# Reading a minibinder's interface with a MarR family regulator

The binder covers a mostly helical surface of a MarR family transcriptional regulator from Pseudomonadota. Two binder helices and their connecting loop lie across the target's first helix and a neighbouring patch of polar and greasy side chains. All structures here are models, and every verdict on binding is a prediction calculated from them rather than a measurement.

Target sequence: MNNKQSSLAITLVSEILATDQLLRNKLTRILPAGMEISHFSVLTHLAYTNSEKTPAQLAKVFHVTKGAMTNTLNKLEWAGYVHIRPDWDDARRKMVAISPAGRQARDAALSAIEPIIRTLVDEKGADDIRAAIPVLREMRLKLESGE

Starting binder: SKAEEIEEEIEELKEAKRINKEAIKIAKKEIKESDDELNKAHNKHRIKILKILIKMIEKQIKKLEKELKKVKKSQ

Folding the sequences together gives this model.
């Protein structure tokens, strides 16, 4: 890889990480009181898959220990955002599902986030963003397959 | 000129290094301020990635500095 390609790759990754960090900081400030970004992320995953998951399955998805995920899940249950029940087939395992209140909290958070995302795009920027998305998607897919 | 292009590239990388060092400070602060183990784990992983990126930036800067010397010698 030549020096220009190496510098370009480094610059791209630096911009991705910086943008992600700044966006997370803004989101943290606008999430409903008591909701951390990890809570929003777990609720979003459960709502998207619309299925029950074990704490172990969720921990694998988020690349964390089962203990760390259980900590977050207990906070979500306390808030009424998830239901946790014993697995019908194995009472030693727990099954987690998003509650109606959890869906409402996730939807409220999405509504609060949308204006911020919209301000990042103006009419002149839309074509550039449209060109950038396939590049980022291909990068994501390559990283997913190389795990 | 080619020398000026290399110098500009070095300055962009130095700015990327500064940004990533600041990101580490922010991630450490978020670990201290969070009671959520998932948020802490995320930020710990983020710090590891940022440290790797800083090492890559330092290596790239060294390579460009050697290239700059060669270009200036050929003038």
């Amino acid at each position: 890889m030549n020096n220009k390609q190496s510098s370009l790759a480094i610059t791209l990754v630096s911009e991705i990480l910086a943008t992600d960090q700044l966006l997370r900081n803004k989101l943290t400030r606008i999430l409903p009181a008591g909701m951390e970004i990890s809570h929003f992320s777990v609720l979003t995953h459960l709502a998207y898959t619309n299925s029950e998951k074990t704490p172990a399955q969720l921990a694998k998805v988020f690349h964390v220990t089962k203990g760390a995920m259980t900590n977050t899940l207990n906070k979500l249950e306390w808030a009424g955002y998830v239901h946790i029940r014993p697995d019908w087939d194995d009472a030693r395992r727990k099954m987690v599902a998003i509650s109606p209140a959890g869906r409402q909290a996730r939807d409220a958070a999405l509504s609060a986030i949308e204006p911020i995302i919209r301000t990042l795009v103006d009419e002149k920027g839309a074509d550039d963003i449209r060109a950038a998305i396939p590049v980022l998607r291909e990068m994501r897919l390559k990283l997913e397959s190389g795990e | 000129s080619k020398a000026e292009e290399i110098e500009e590239e070095i300055e962009e990388l130095k700015e990327a290094k500064r940004i990533n060092k600041e990101a580490i400070k922010i991630a450490k602060k978020e670990i201290k301020e969070s009671d959520d183990e998932l948020n802490k784990a995320h930020n710990k992983h983020r710090i590891k990635i940022l440290k790797i990126l800083i090492k890559m930036i330092e290596k790239q800067i060294k390579k460009l500095e050697k290239e700059l010397k060669k270009v200036k010698k050929s003038q």

Each variant is compared with the baseline, the best design so far. Mutations are always in the binder.

## Glu9→Lys, Glu30→Asp, Glu37→Lys, Arg46→Glu

Q: What follows from three charge reversals and a shortened acid?

A: They are expected to hurt. Arg46 forms a salt bridge with target Asp20, whereas Glu46 sets like charges together. Lys9 loses the hydrogen bond to target Ser7, though Asp30 gains one to target Gln21. Repulsion is a plausible cause, but no mutation is isolated.

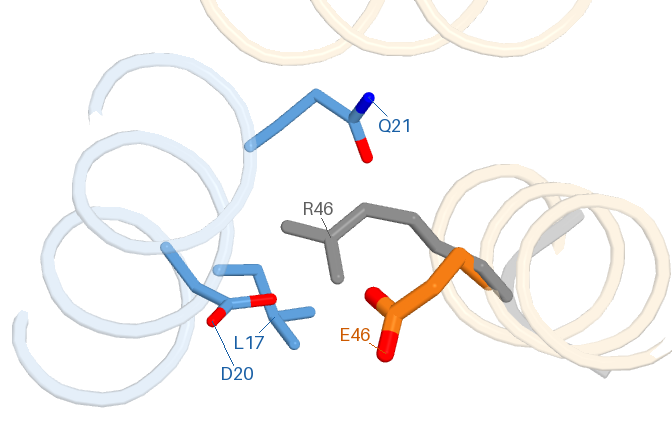
Arg46→Glu near target Leu17, Asp20 and Gln21, with the old side chain gray, the new one orange and target residues blue. Only one of the repeated predictions is pictured each time, with dashes for its possible hydrogen bonds; only those that persist from model to model count as bonds in the text.

## Glu5→Asn, Glu37→Arg

Q: How does replacing these two acids affect the prediction?

A: Little change is expected. Asn5 gives up a salt bridge with target Lys4. Arg37 keeps the contacts with target Ala68 and Asn71 and adds a hydrogen bond to the backbone of target Gly67. These changes may cancel, or each may matter little.

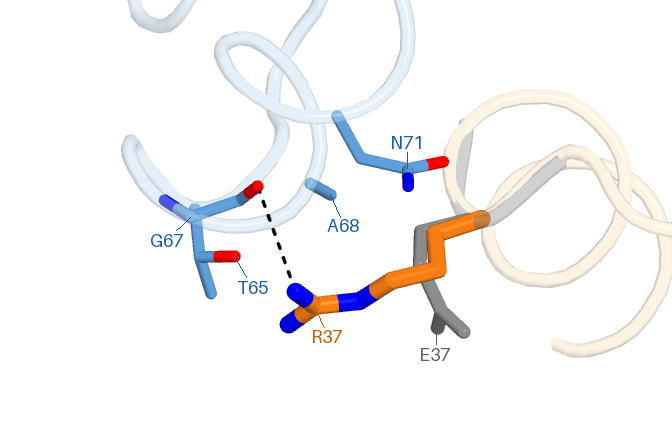
Glu37→Arg beside target Gly67, Ala68 and Asn71.

## Asn39→Leu, Lys63→Gln

Q: What do these helix 2 mutations do?

A: Predicted binding stays about level. Leucine cannot make Asn39's hydrogen bonds to target Glu36 and Ser38, so those bonds seem dispensable. Lys63 only grazes target Asn3, leaving little for Gln63 to lose.

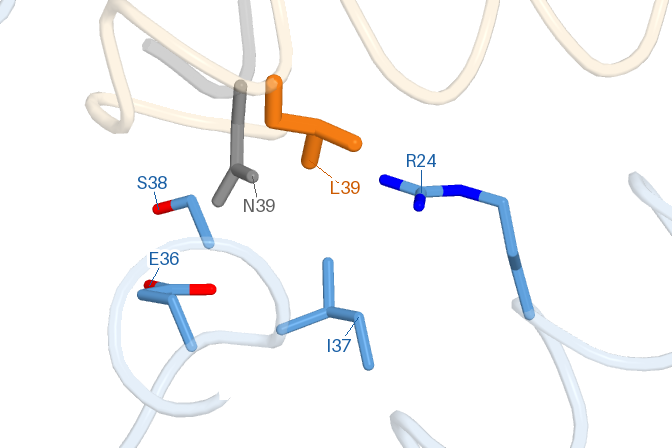
Asn39→Leu near target Glu36, Ile37 and Ser38.

## Glu30→Gln

Q: What happens when this helix 1 acid becomes an amide?

A: It is expected to help. Glu30 merely brushes target Asn25, while Gln30 hydrogen-bonds to target Gln21. Binder Asn43 also bonds to Gln21, and binder Ile26 settles against target Leu22. An amide both donates and accepts hydrogen bonds, which probably suits this neutral, polar spot. Gln30 joins the baseline.

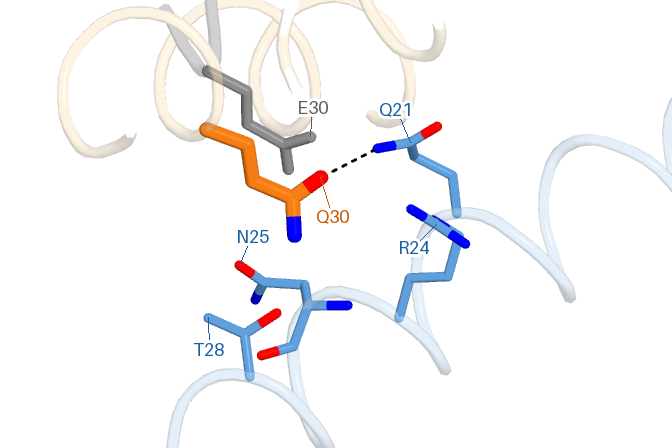
Glu30→Gln with target Gln21, Arg24, Asn25 and Thr28.

## Leu13→Arg, Ala41→Asn, Leu53→Met, Lys63→Arg

Q: How do these longer side chains fare?

A: The set is expected to hurt. Arg13 hydrogen-bonds to target Ser7 but loses Leu13's packing against target Ile10, which Met53 now reaches. Arg63 drops a bond to target Asn3, and Asn41 stays peripheral. Binder Ile57 also leaves Ile10, so disturbed packing there may contribute.

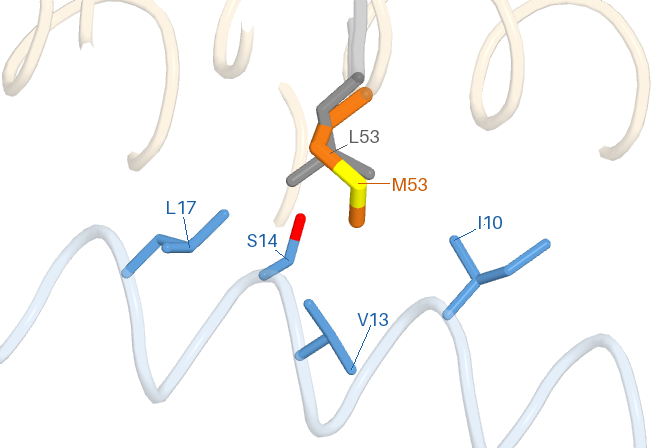
Leu53→Met beside target Ile10, Val13 and Ser14.

## Ala23→Lys, Asp35→Asn, Asn39→Lys, His42→Tyr

Q: What is the effect of changing the loop and both helices?

A: This is expected to hurt badly. Lys39 gains a salt bridge with target Glu36, and Tyr42 shifts its hydrogen bond from target Arg24 to Asp20. However, Lys23 loses alanine's fit against target Gln21, and Asn35 loses a backbone bond to target Lys75. Helix 1 also sheds contacts with target Ser7, Ile10 and Ser14, perhaps because lysine is too large at 23.

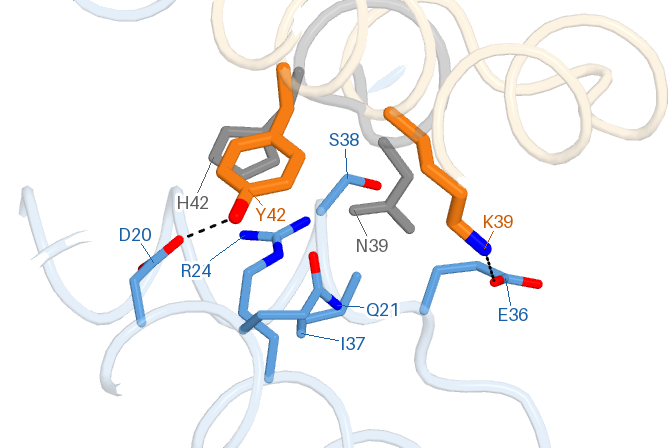
His42→Tyr and Asn39→Lys near target Asp20, Arg24 and Glu36.

## Glu5→Leu, Glu9→Tyr, Ala23→Lys, Glu67→Arg

Q: What comes of replacing three glutamates and an alanine?

A: These mutations are expected to hurt severely. The model finds no reliable placement for the binder, so new contacts cannot explain the result. In the baseline, Glu9 and Glu67 hydrogen-bond to target Ser7 and Asn3. Lys23 recurs, which makes it a suspect without proving it responsible.

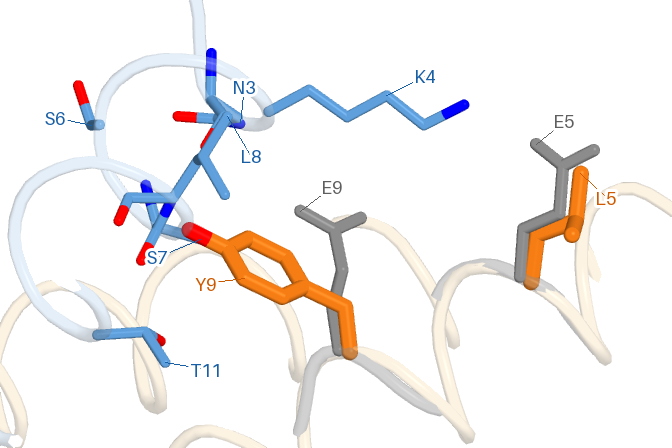
Glu9→Tyr and Glu5→Leu laid onto the earlier design's pose, near target Lys4 and Ser7.

## Glu37→Gly

Q: What if position 37 has no side chain?

A: No real difference is expected. Packing against target Ala68 and Asn71 disappears, but the backbone hydrogen bond to Asn71 survives. The side chain apparently contributes little.

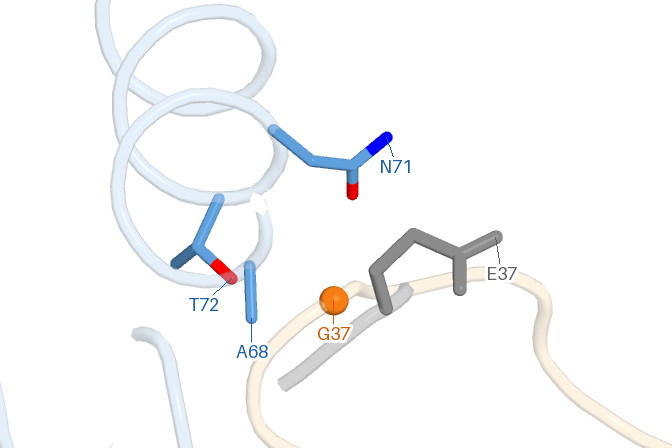
Glu37→Gly beside target Ala68, Asn71 and Thr72.

## Glu37→Asp

Q: And with a shorter acid there?

A: The predicted effect is again neutral. Asp37 rests against target Ala68 but loses its hold on target Asn71, so even the backbone bond seems optional.

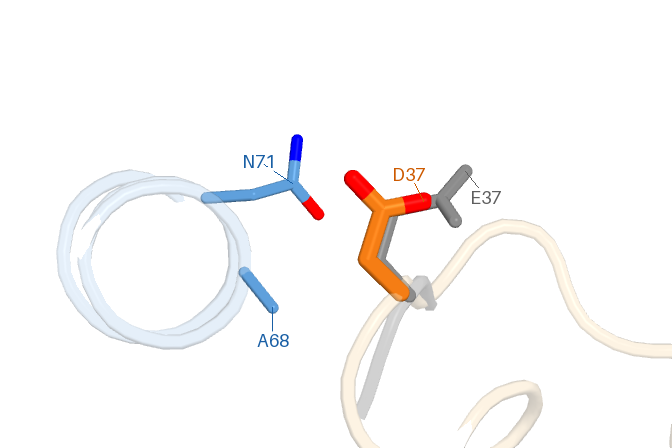
Glu37→Asp beside target Ala68 and Asn71.

## Glu9→Lys, Glu67→Ile

Q: How does the binder respond to this pair?

A: The pair is expected to hurt greatly. Lys9 trades the hydrogen bond to target Ser7 for contact with the likewise positive target Lys4. Ile67 cannot hydrogen-bond to target Asn3, and binder Gln60 also releases Ser7. The start of the target's first helix seems to favor polar partners without positive charge.

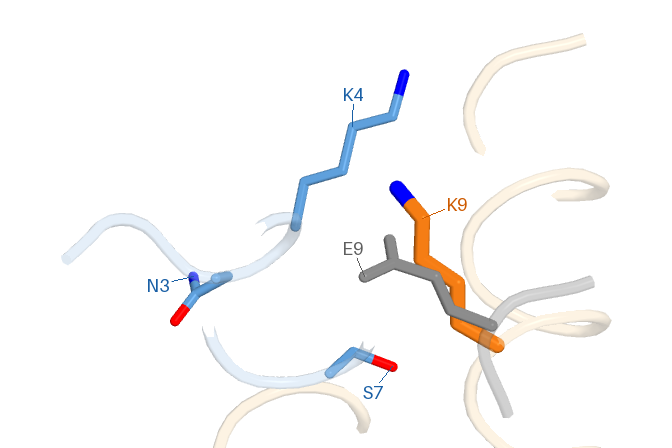
Glu9→Lys near target Asn3, Lys4 and Ser7.

## Gln30→Asp, Asp35→Lys, Leu38→Glu, Asn39→Met

Q: What do these mutations in and around the loop bring?

A: They are expected to hurt substantially. Leu38 nestles among target Ser38, Val64, Met69 and Thr72, and Glu38 abandons that pocket for a salt bridge with target Lys75. Asp30 switches from target Gln21 to Asn25, while Lys35 and Met39 lose their predecessors' hydrogen bonds. The vacated pocket is a likely cost, though it is not tested alone.

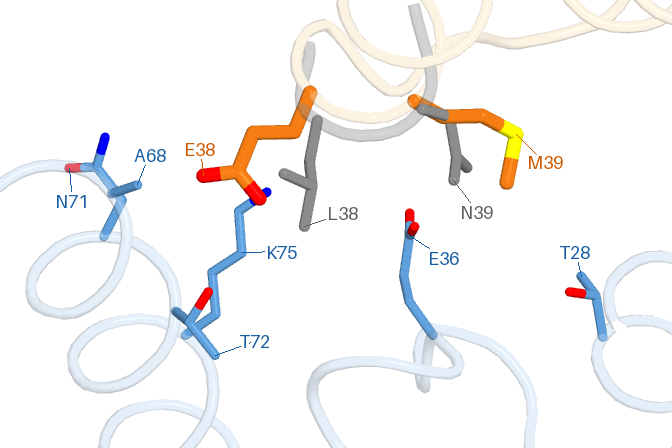
Leu38→Glu and Asn39→Met, with the old binder laid onto the new pose, near target Glu36, Thr72 and Lys75.

## Glu9→Gln, Asp35→Gly, His42→Gln, His45→Gln

Q: Where do three glutamines and a glycine leave the design?

A: Together they are expected to help. Gln9 keeps the bond to target Ser7 and lies against target Lys4. Gly35 makes backbone hydrogen bonds to target Glu36 and Lys75, perhaps aided by glycine's flexibility. Gln45 bonds to the backbone of target His63, which His45 hardly reaches. Gln42 gives up histidine's bond to target Arg24. All four enter the baseline and share the credit.

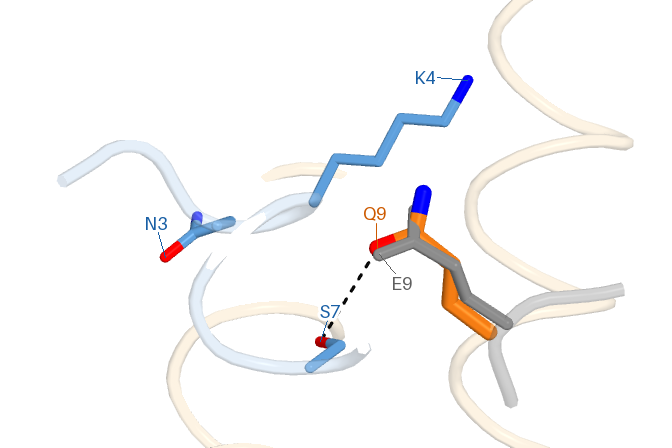
Glu9→Gln near target Asn3, Lys4 and Ser7.

## Ile26→Met, Ala27→His, Asp36→Glu, Ile57→Phe

Q: What results from lengthening or enlarging these residues?

A: The combination is expected to hurt severely, and no trustworthy binding pose emerges. In the baseline, Asp36 hydrogen-bonds to target Ser38, His39 and Thr72 and pairs with target Lys75, an arrangement that an extra carbon could upset. Ile26 meets target Gln21, Leu22 and Asn25, Ala27 sits near Gln21, and Ile57 meets target Ile10. Crowding is possible at any of these sites.

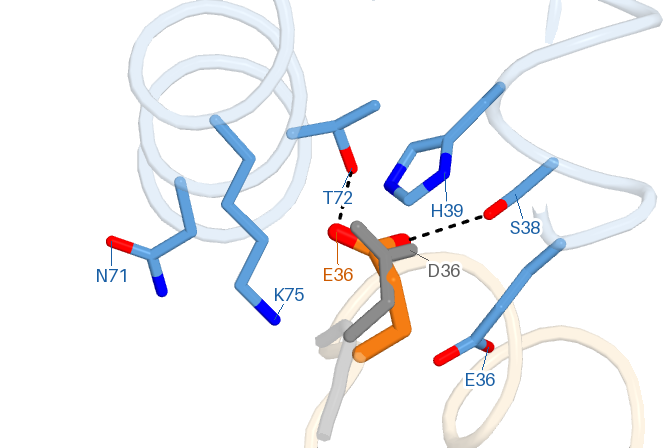
Asp36→Glu with target Ser38, His39, Thr72 and Lys75.

## Ile19→Val, Asn39→Tyr, Leu64→Phe, Glu67→Val

Q: How do two aromatics and two valines perform?

A: They are expected to hurt. Tyr39 gains packing against target Ile37, and Phe64 extends from target Asn3 to Ser7, while Val19 remains marginal. Val67 loses the hydrogen bond to Asn3, and binder Gln30 loses its bond to target Gln21. The added packing apparently fails to repay the polar losses.

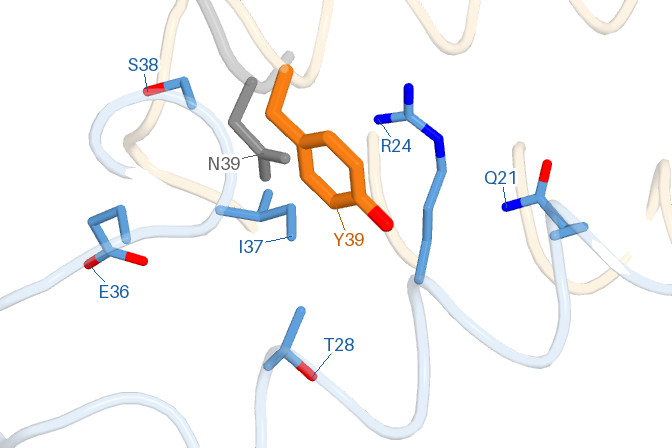
Asn39→Tyr near target Glu36, Ile37 and Ser38.

## Leu38→Ile, Asn43→Asp, Leu50→Val, Leu53→Tyr

Q: What does this reshaping of helix 2 do?

A: It is expected to hurt a great deal. Ile38 still occupies the pocket, and Tyr53 spreads from target Val13 and Ser14 to Ile10 and Leu17. Yet Asp43 loses the bond to target Gln21, Val50 pulls away from Leu17, and binder Ile26 leaves target Gln21 and Leu22. Loosening in this region may outweigh tyrosine's extra contacts.

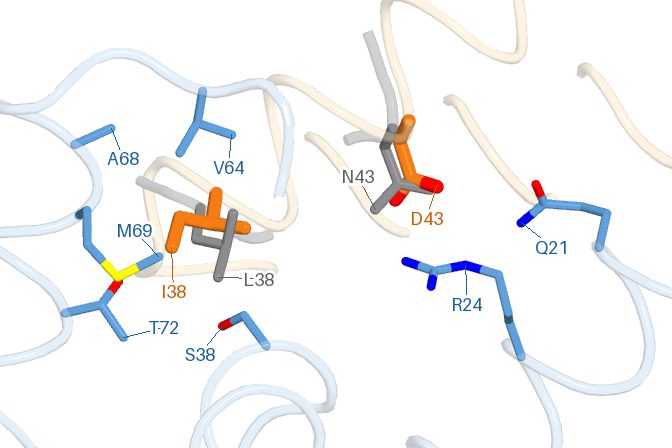
Leu38→Ile and Asn43→Asp with target Gln21, Ser38, Val64, Met69 and Thr72.

## Leu50→His, Ile57→Ala

Q: What happens when two greasy helix 2 residues are replaced?

A: The pair is expected to help. His50 retains leucine's contact with target Leu17, while Ala57 largely withdraws from target Ile10. Binder Ile19 now packs against target Ser14 and Glu15, and Gln9 against target Ser7. Less bulk may let helix 1 settle closer, but the contacts do not show which mutation matters. Both are kept.

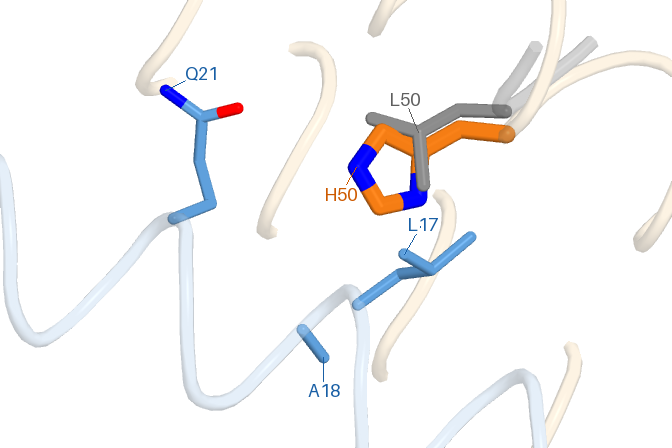
Leu50→His beside target Leu17, Ala18 and Gln21.

## What the target wants

The best design overall carries Glu9→Gln, Glu30→Gln, Asp35→Gly, His42→Gln, His45→Gln, Leu50→His and Ile57→Ala. Its modelled interface is confident, and it is predicted to bind far better than the starting binder.

Final binder: SKAEEIEEQIEELKEAKRINKEAIKIAKKQIKESGDELNKAQNKQRIKIHKILIKMAEKQIKKLEKELKKVKKSQ

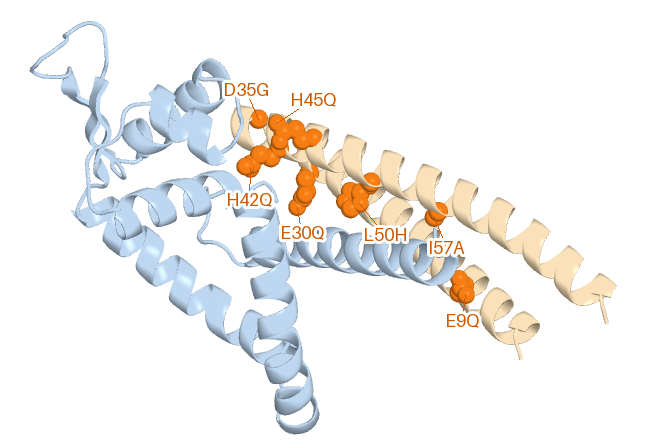
The final complex, with the target pale blue, the binder pale orange and side chains that differ from the start as orange spheres.

The predictions favor neutral amides at binder positions 30 and 43 facing target Gln21, and hydrogen-bonding residues at 9, 60 and 67 facing target Ser7 and Asn3. Along the target's first helix, they favor greasy residues at 13, 26 and 53, small ones at 23 and 57, enough reach at 50 to meet target Leu17, and Arg46 opposite target Asp20.

Around the loop, the favored designs have Gly35, Asp36 in its polar network, Leu38 in its pocket and Gln45 by the target backbone. Position 37 tolerates varied side chains, and 39 tolerates leucine.

The predictions argue against lysine at 9 or 23, acids at 38 or 46, and greasy residues at 67. These warnings all come from combined mutations, and among the gains only Gln30 is shown to help on its own.